# Substitutions in a minibinder against a bacterial thioesterase domain-containing protein

The target is a bacterial thioesterase domain-containing protein, possibly a single domain of it: MKLDEILTAAARAPLNNGALQQLNEATAGLDAALGIRYLHVAHGRVRTALHVASHHLQPAGLVNGGVYCALAESTASLAGMVAAGGPVVGINNDTDFISAVKAGVIEAEATPIQLGRRTQLWQVEMHHRDKLVARTTLRTMPVN

The starting design is a 79-residue minibinder: GPEHLLDIGIYAYQVAEKNPDDPRKQREHRALMDMISELYELPESSEEFQALLAEFIRRGRETFPSPRLEALIAAVLAR

Predicted complex (target, then binder):
């Protein structure tokens, strides 16, 4: 499934199971290396999850702060692409690390703060067992 | 293997999203995701893991029965 088809479908209604499965099977690069999975993709709301594994951990056994940054970046960037109808780039990622995680599942949800013509601003909340563990503000910029 | 547990959580979530006025599905997909997080925190060889896995499968079947769910359960249980 092509990116433009995914974005068009998500703009009309939340992606159905088949489309979401295709998106997750097509994951590559850093998202695939980190094991980021999409749970929900719609205009103004994208949710992801990540199974914490040993390669996510910093030397003291806690999830590396960069993992939260990457999880939030991917979650909000797809939300930005759905809203823009095309590709975006992240231009600022400001992440607060609130509580440590050692294992389990981290869930992320991106929602809009402001959808402007030139840039978009996203909030991403990240939870472990329903406890807020990190929070990101991501600014994205549509390209072409 | 247990790496596929998250696939079941994703499936249950999607079924719940298609049924927004079904409060049982809304509660149960959340419970399954919480159980997946707990399963990933336990040693796979432990009796606690096996007991929680059995309960996870039972609850999944109760609320989200389908051939898709059974295929995912089989993937979790396969070696």
């Amino acid at each position: 499934m092509k990116l433009d088809e995914i974005l068009t479908a998500a703009a009309r209604a939340p992606l159905n199971n088949g489309a979401l499965q295709q998106l997750n099977e097509a994951t590559a690069g850093l998202d695939a290396a980190l094991g980021i999975r999409y749970l929900h993709v719609a205009h103004g709301r994208v949710r992801t999850a990540l199974h914490v594994a040993s390669h996510h951990l910093q030397p003291a056994g806690l999830v590396n702060g960069g993992v939260y940054c990457a999880l939030a970046e991917s979650t909000a960037s797809l939300a930005g692409m759905v809203a823009a109808g095309g590709p975006v780039v992240g231009i600022n990622n400001d992440t607060d690390f609130i509580s440590a995680v050692k294992a389990g599942v981290i869930e992320a949800e991106a929602t809009p703060i402001q959808l402007g013509r030139r840039t978009q601003l996203w909030q991403v909340e990240m939870h472990h067992r329903d406890k807020l563990v990190a929070r990101t503000t991501l600014r994205t910029m549509p390209v072409n | 293997g247990p790496e596929h547990l998250l696939d079941i959580g994703i499936y249950a979530y999607q079924v719940a999203e298609k049924n927004p006025d079904d409060p049982r599905k809304q509660r149960e997909h959340r419970a399954l995701m919480d159980m997946i997080s707990e399963l990933y925190e336990l040693p796979e060889s432990s009796e606690e893991f096996q007991a929680l896995l059995a309960e996870f499968i039972r609850r999944g079947r109760e609320t989200f029965p389908s051939p898709r769910l059974e295929a995912l359960i089989a993937a979790v249980l396969a070696r």

The site centres on target strands carrying R37, L39, H40, R47, A49, H51, V105, E107 and H128. Loops add A103, G104, R129 and D130, and a helical stretch adds N17, L20 and Q21. The binder's first helix faces the target's R37, L39 and H40 and reaches N17, while its second helix lies against the target's V105 and the nearby loops. All structures and changes in binding described here are computational predictions that no measurement has confirmed.

Each variant is made from the running best, initially the starting design, and compared with it. Substitutions are always in the binder.

## The charged patch and the strand surface

D34->E leaves predicted binding about the same. In the second helix, the binder's D34 sits near the target's D130, another negative charge. The longer glutamate reaches the target's R129, resting against it and forming a salt bridge. Meanwhile, the binder's E17 loses its hydrogen bond to the target's H40, and the binder's R30 parts from both the target's like-charged R47 and its salt-bridge partner E107. The gains and losses may cancel, and D34 stays.

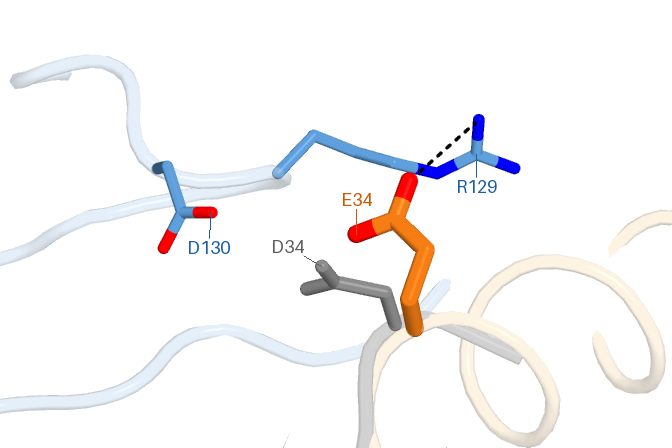
D34->E is shown near the target's R129 and D130, with the old side chain in gray, the new one in orange and target residues in blue. Each close-up shows one of several predicted models, with close polar atoms joined by dashes; only those that persist from model to model count as bonds in the text.

D7->W + S37->Y is predicted to bind far worse. D7, in the first helix, forms a salt bridge with the target's R37. S37, in the second, lies against the target's V105 and hydrogen-bonds to its backbone. The variant cannot be placed reliably on the target, so its contacts are unknown. Losing the charge pair or crowding a close contact with an aromatic ring could each do harm, but their effects cannot be separated. Neither substitution is kept.

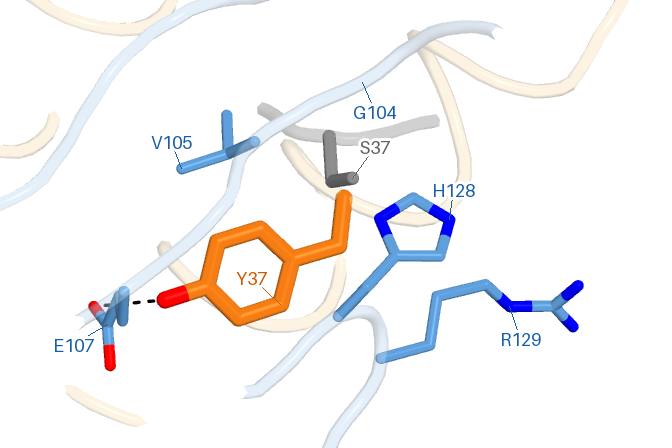
S37->Y is shown with the target's G104, V105, E107, H128 and R129.

With R30->N, the modelled interaction gets weaker. From the second helix, R30 forms salt bridges with the target's E107 and D130, although it also lies near the target's positive R47. Asparagine is shorter and neutral, so it presumably gives up the attraction to those acids. No dependable arrangement of the complex is available to check this, and R30 is retained.

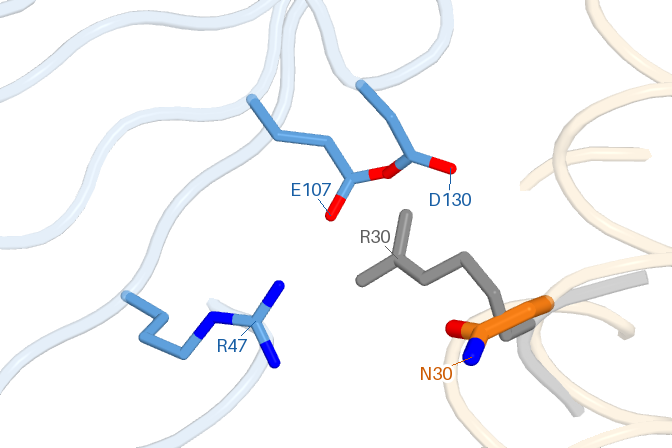
R30->N is shown with the target's R47, E107 and D130.

L6->I + Y11->W makes a much poorer predicted binder. Both positions are in the first helix, where L6 nestles against the target's R37, A49 and V105 and Y11 has no lasting contact with the target. Isoleucine branches closer to the backbone than leucine and could fit that surface differently, while tryptophan could disturb the binder's own packing. The variant's position on the target is uncertain, and neither substitution can be singled out. The pair is dropped.

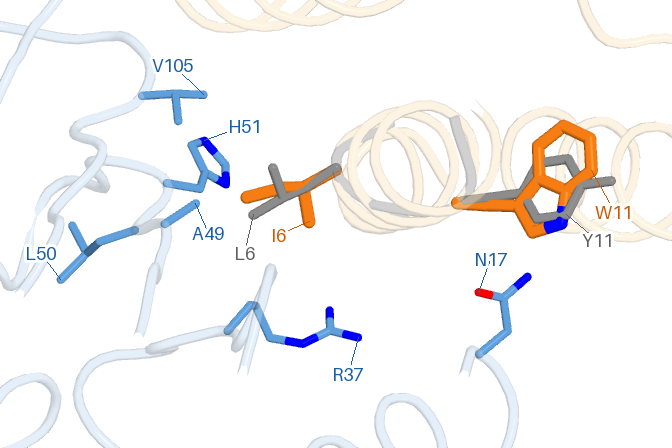
L6->I + Y11->W is shown with the target's N17, R37, A49, L50, H51 and V105.

I10->S makes no appreciable difference to predicted binding. I10, in the first helix, rests on the target's R37 and L39. Serine gives up the former contact but still touches L39 and adds a hydrogen bond to its backbone. Nearby, the binder's Y13 leaves the target's L39 and switches its hydrogen bond from the target's H40 to R45, and the binder's M33 settles against the target's E107. New contacts seem to make up for lost packing, suggesting that bulk is not essential at position 10. The running best keeps isoleucine.

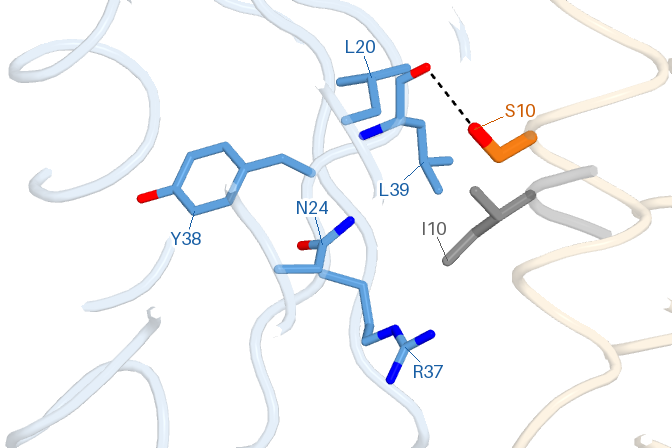
I10->S is shown with the target's L20, N24, R37, Y38 and L39.

## The second helix and the edges of the site

M33->E is predicted to destabilize the complex greatly. M33, in the second helix, only grazes the target's L39, V105 and E107, and the variant has no trustworthy placement. A plausible explanation is that glutamate brings a negative charge next to hydrophobic side chains and another acid, where shedding water would be costly. Even a position with little direct contact may restrict the chemistry it accepts. Methionine stays.

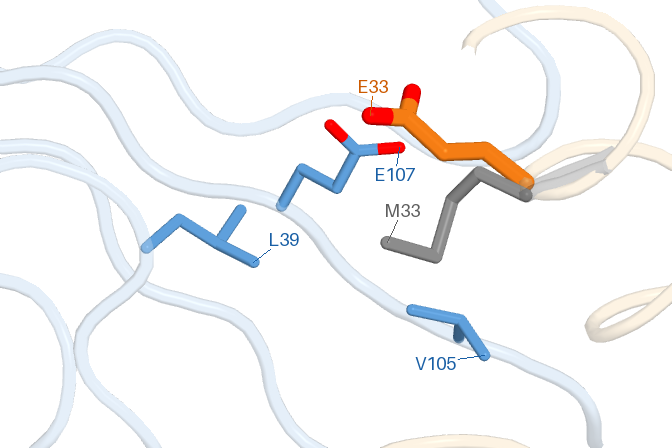
M33->E is shown with the variant laid onto the earlier design's pose, beside the target's L39, V105 and E107.

The variant E41->Y is predicted to bind much worse. Farther along the second helix, E41 lies against the target's A103 and G104, hydrogen-bonds to its H128 and forms a salt bridge with its R129. Tyrosine can form hydrogen bonds, but it lacks the charge and brings a rigid ring. That mismatch probably explains the result, although the modelled complex is too uncertain to show where the ring goes. E41 is retained.

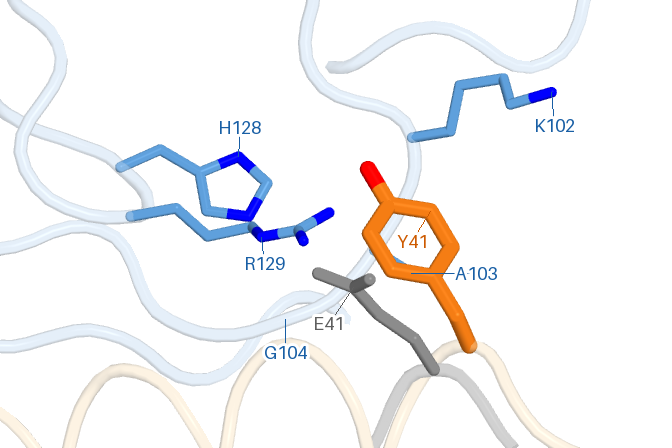
E41->Y is shown with the target's A103, G104, H128 and R129.

K18->E is predicted to stabilize the complex. At this first-helix position, lysine and glutamate alike merely brush the target's N17. Elsewhere, the binder's Y13 trades a hydrogen bond to the target's H40 for one to its R45. These contacts do not readily explain the gain; reversing the charge may suit the wider electrostatic surroundings or the binder's own helix. The variant becomes the running best, and E18 is carried forward.

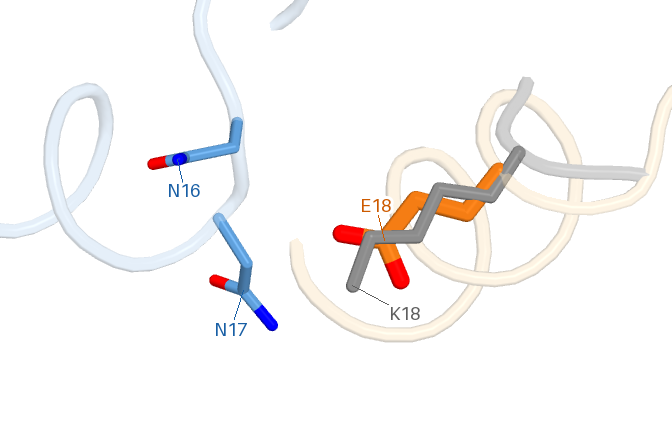
K18->E is shown with the target's N16 and N17.

S37->D gives a poorer predicted binder. In the running best, S37 fits against the target's G104 and V105 and hydrogen-bonds to the V105 backbone. Aspartate keeps that bond and adds a hydrogen bond to the target's H128 and a salt bridge to its R129. However, packing against V105 disappears, the binder's E41 loses its own bond to H128, and the binder's Y13 loses its bond to the target's R45. The new acid may be competing for partners that E41 already serves. Serine stays.

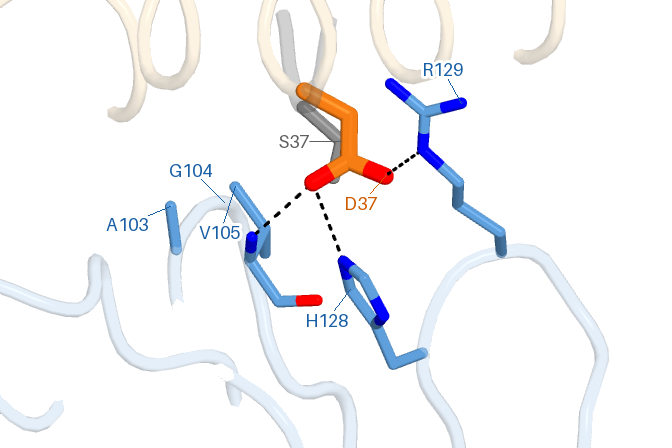
S37->D is shown with the target's G104, V105, H128 and R129.

With A78->S, the modelled interaction is essentially unchanged. Position 78 lies in a loop at the binder's C-terminal end, and neither residue makes sustained contact with the target. An added hydroxyl there presumably has little bearing on the interface, and it is not carried forward.

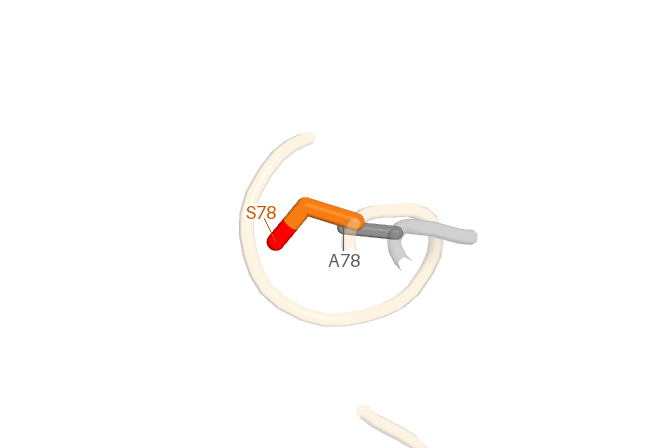
A78->S is shown with no target residue close enough to be drawn.

## The first helix and its neighbours

L6->F is predicted to bind about as well as the running best. Phenylalanine keeps leucine's contacts with the target's R37, A49 and V105 and extends to its L50 and H51. Along the helix, the binder's Q14 and E18 gain hydrogen bonds to the target's N17. Against this, Q14 leaves the target's L20, and the binder's Y13 loses its bond to the target's R45 and its packing against R47. The ring appears to fit, but with offsetting adjustments elsewhere. L6 remains.

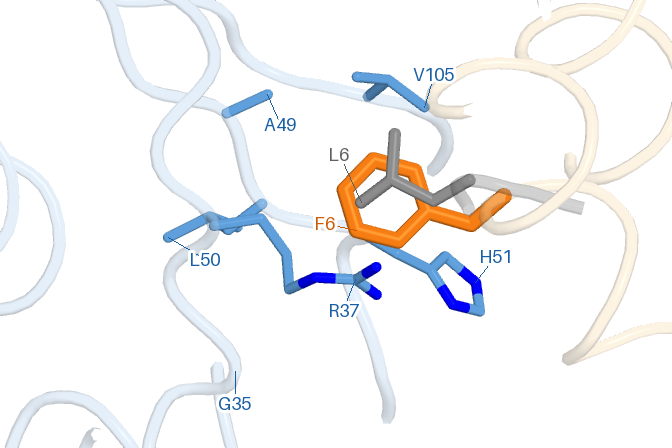
L6->F is shown with the target's R37, A49, L50, H51 and V105.

Y13->W + Q14->N weakens the modelled interaction. Y13 lies against the target's L39, H40 and R47 and hydrogen-bonds to its R45 and R47. Tryptophan, which has no hydroxyl, keeps only the packing against L39 and R47. At position 14, asparagine still touches the target's N17 and L20, but bonds to the backbone of the target's L15 and N17 where glutamine bonds to that of L39. The binder's M33 also gains contact with L39. The lost tyrosine bonds could account for the decline, but so could the shorter amide. Neither substitution is adopted.

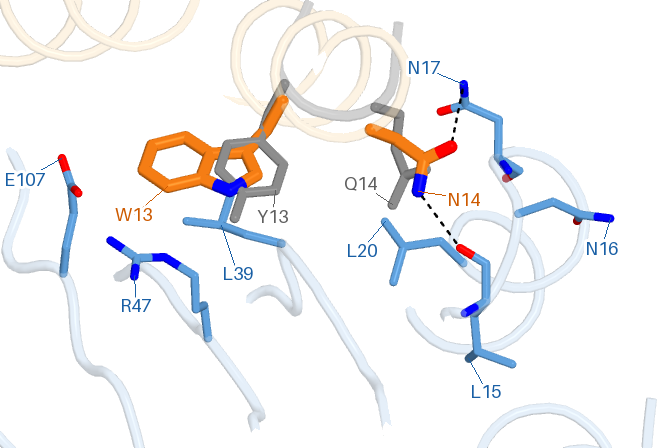
Y13->W + Q14->N is shown with the target's L15, N17, L20, L39 and R47.

Y13->W + E41->Y is a far poorer predicted binder. It replaces both the tyrosine that hydrogen-bonds to the target's R45 and R47 and the glutamate that engages its H128 and R129, and no credible bound arrangement emerges. Since E41->Y alone causes a large predicted loss, it may be sufficient here too, so little can be concluded about tryptophan. The running best is unchanged.

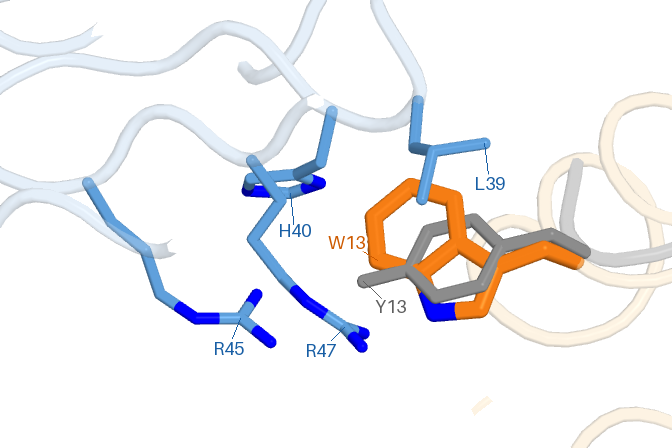
Y13->W is shown with the target's L39, H40, R45 and R47.

Q14->S + I36->V is predicted to bind better. Serine gives up glutamine's contact with the target's L20 and its bond to the target's L39 backbone, but stays against the target's N17 and now hydrogen-bonds to it. The binder's E18 also gains a bond to the N17 backbone. In the second helix, valine only skims the target's V105, as isoleucine does. Closer polar pairing around N17 is a reasonable explanation, though a contribution from position 36 cannot be excluded. Both substitutions join E18 in the running best.

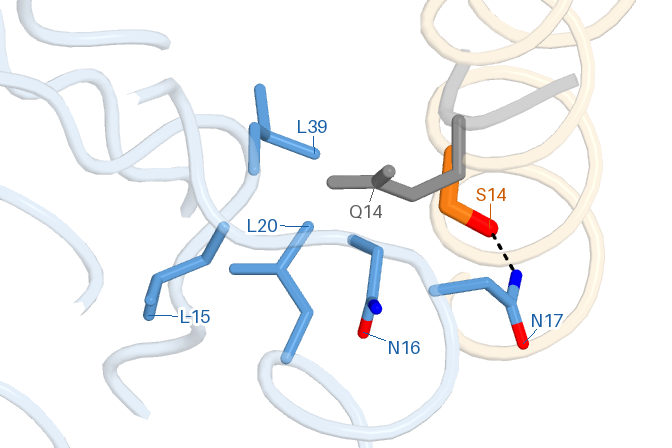
Q14->S is shown with the target's N16, N17, L20 and L39.

## Around the target's L39 and V105

M35->I has no clear effect on predicted binding. Although position 35 is in the second helix, neither methionine nor isoleucine engages the target consistently. Exchanging one hydrophobic side chain for another seems tolerable here, and M35 stays.

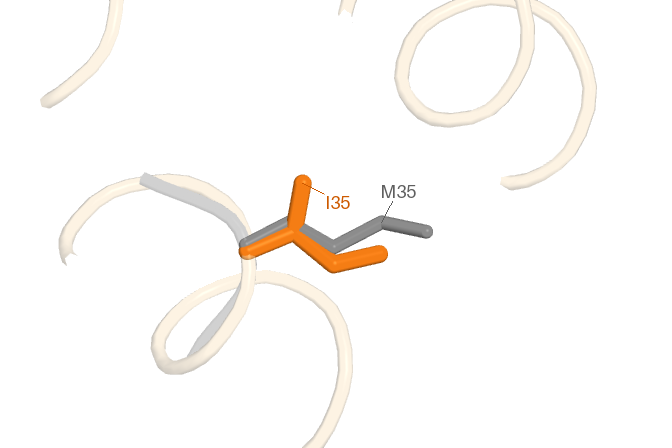
M35->I is shown with no target residue near enough to appear.

With I10->V, the modelled interaction gets stronger. Valine is one carbon smaller than isoleucine but still rests on the target's R37 and L39, and the binder's L6 now reaches the target's L50. The trimmed side chain may let the helix settle more snugly. This would also fit the neutral result for serine, which is smaller still but sacrifices the packing against R37. V10 enters the running best.

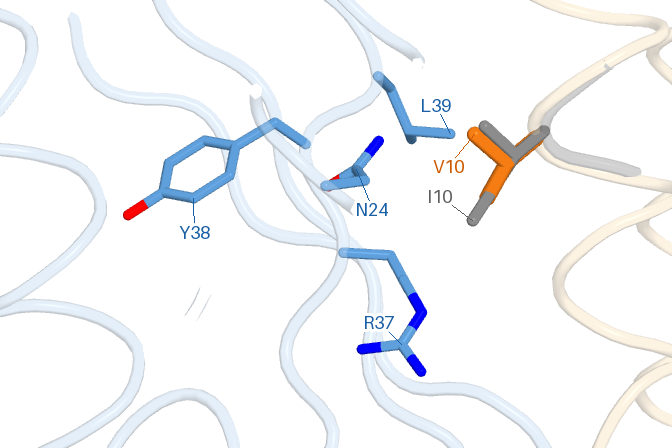
I10->V is shown with the target's N24, R37, Y38 and L39.

L6->M is predicted to destabilize the complex. Methionine preserves leucine's contacts with the target's A49, L50, H51 and V105 but loses the one with R37, which the tolerated phenylalanine keeps. The binder's Y13 shifts its hydrogen bond from the target's R47 to E107, and the binder's R30 loses its salt bridge to E107. New packing by the binder's E17 and M33 apparently does not compensate. An unbranched, flexible side chain may seat the helix less well, and leucine is retained.

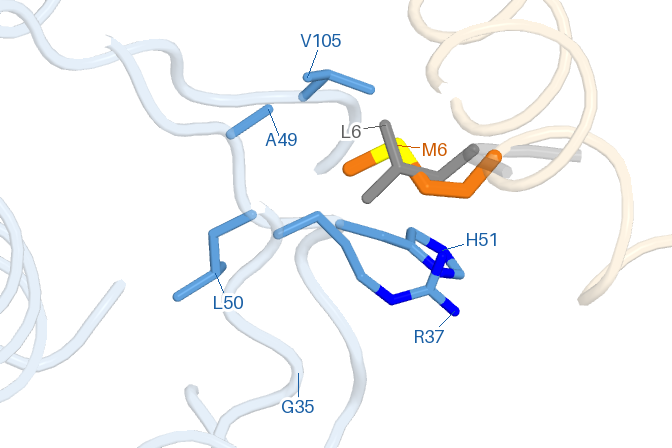
L6->M is shown with the target's R37, A49, L50, H51 and V105.

S37->I is predicted to bind far worse. Isoleucine touches the target's V105 and R129, but serine's hydrogen bond to the V105 backbone and its contact with the target's G104 are gone. The binder's R30 also parts from the target's E107 and R47. Taken with the aspartate and tyrosine variants, this suggests that the position needs a small, neutral side chain able to pack closely and hydrogen-bond at once. S37 stays.

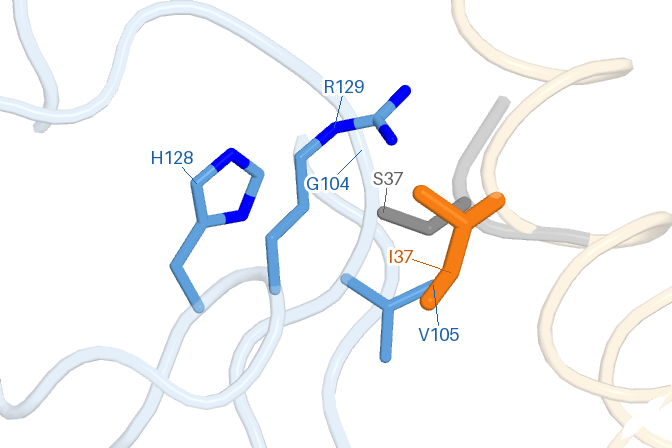
S37->I is shown with the target's G104, V105, H128 and R129.

## The whole interface

The best design overall carries I10->V + Q14->S + K18->E + I36->V. It is predicted to bind far better than the start, and its interface is modelled with confidence.

Its sequence is: GPEHLLDIGVYAYSVAEENPDDPRKQREHRALMDMVSELYELPESSEEFQALLAEFIRRGRETFPSPRLEALIAAVLAR

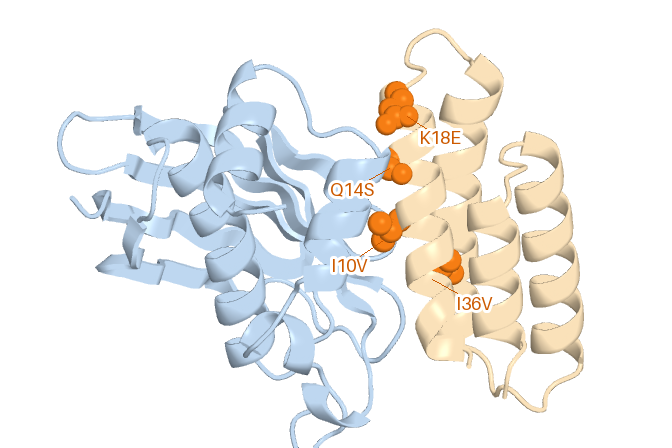
The whole final complex is shown with the target in pale blue, the binder in pale orange and the side chains that differ from the start as orange spheres.

On the binder's first helix, the predictions favor moderately sized hydrophobic side chains against the target's strands: leucine at position 6, where phenylalanine is tolerated, and valine at position 10. Toward the target's N17, they favor glutamate at 18 and serine at 14, the latter tested only alongside valine at 36. The binder's D7 and Y13 pair with the target's R37 and R47 respectively and look worth keeping, though neither is changed on its own.

On the second helix, the predictions favor arginine at 30 facing the target's E107, serine at 37 against the target's V105 backbone, and glutamate at 41 for the target's H128 and R129. They argue against methionine at 6, an acid at 33 or 37, a bulky side chain at 37, and removing the charge at 30 or 41. Extra contacts alone do not reliably strengthen the modelled interaction, and this target appears to prefer side chains that fit closely while leaving their neighbours' interactions intact.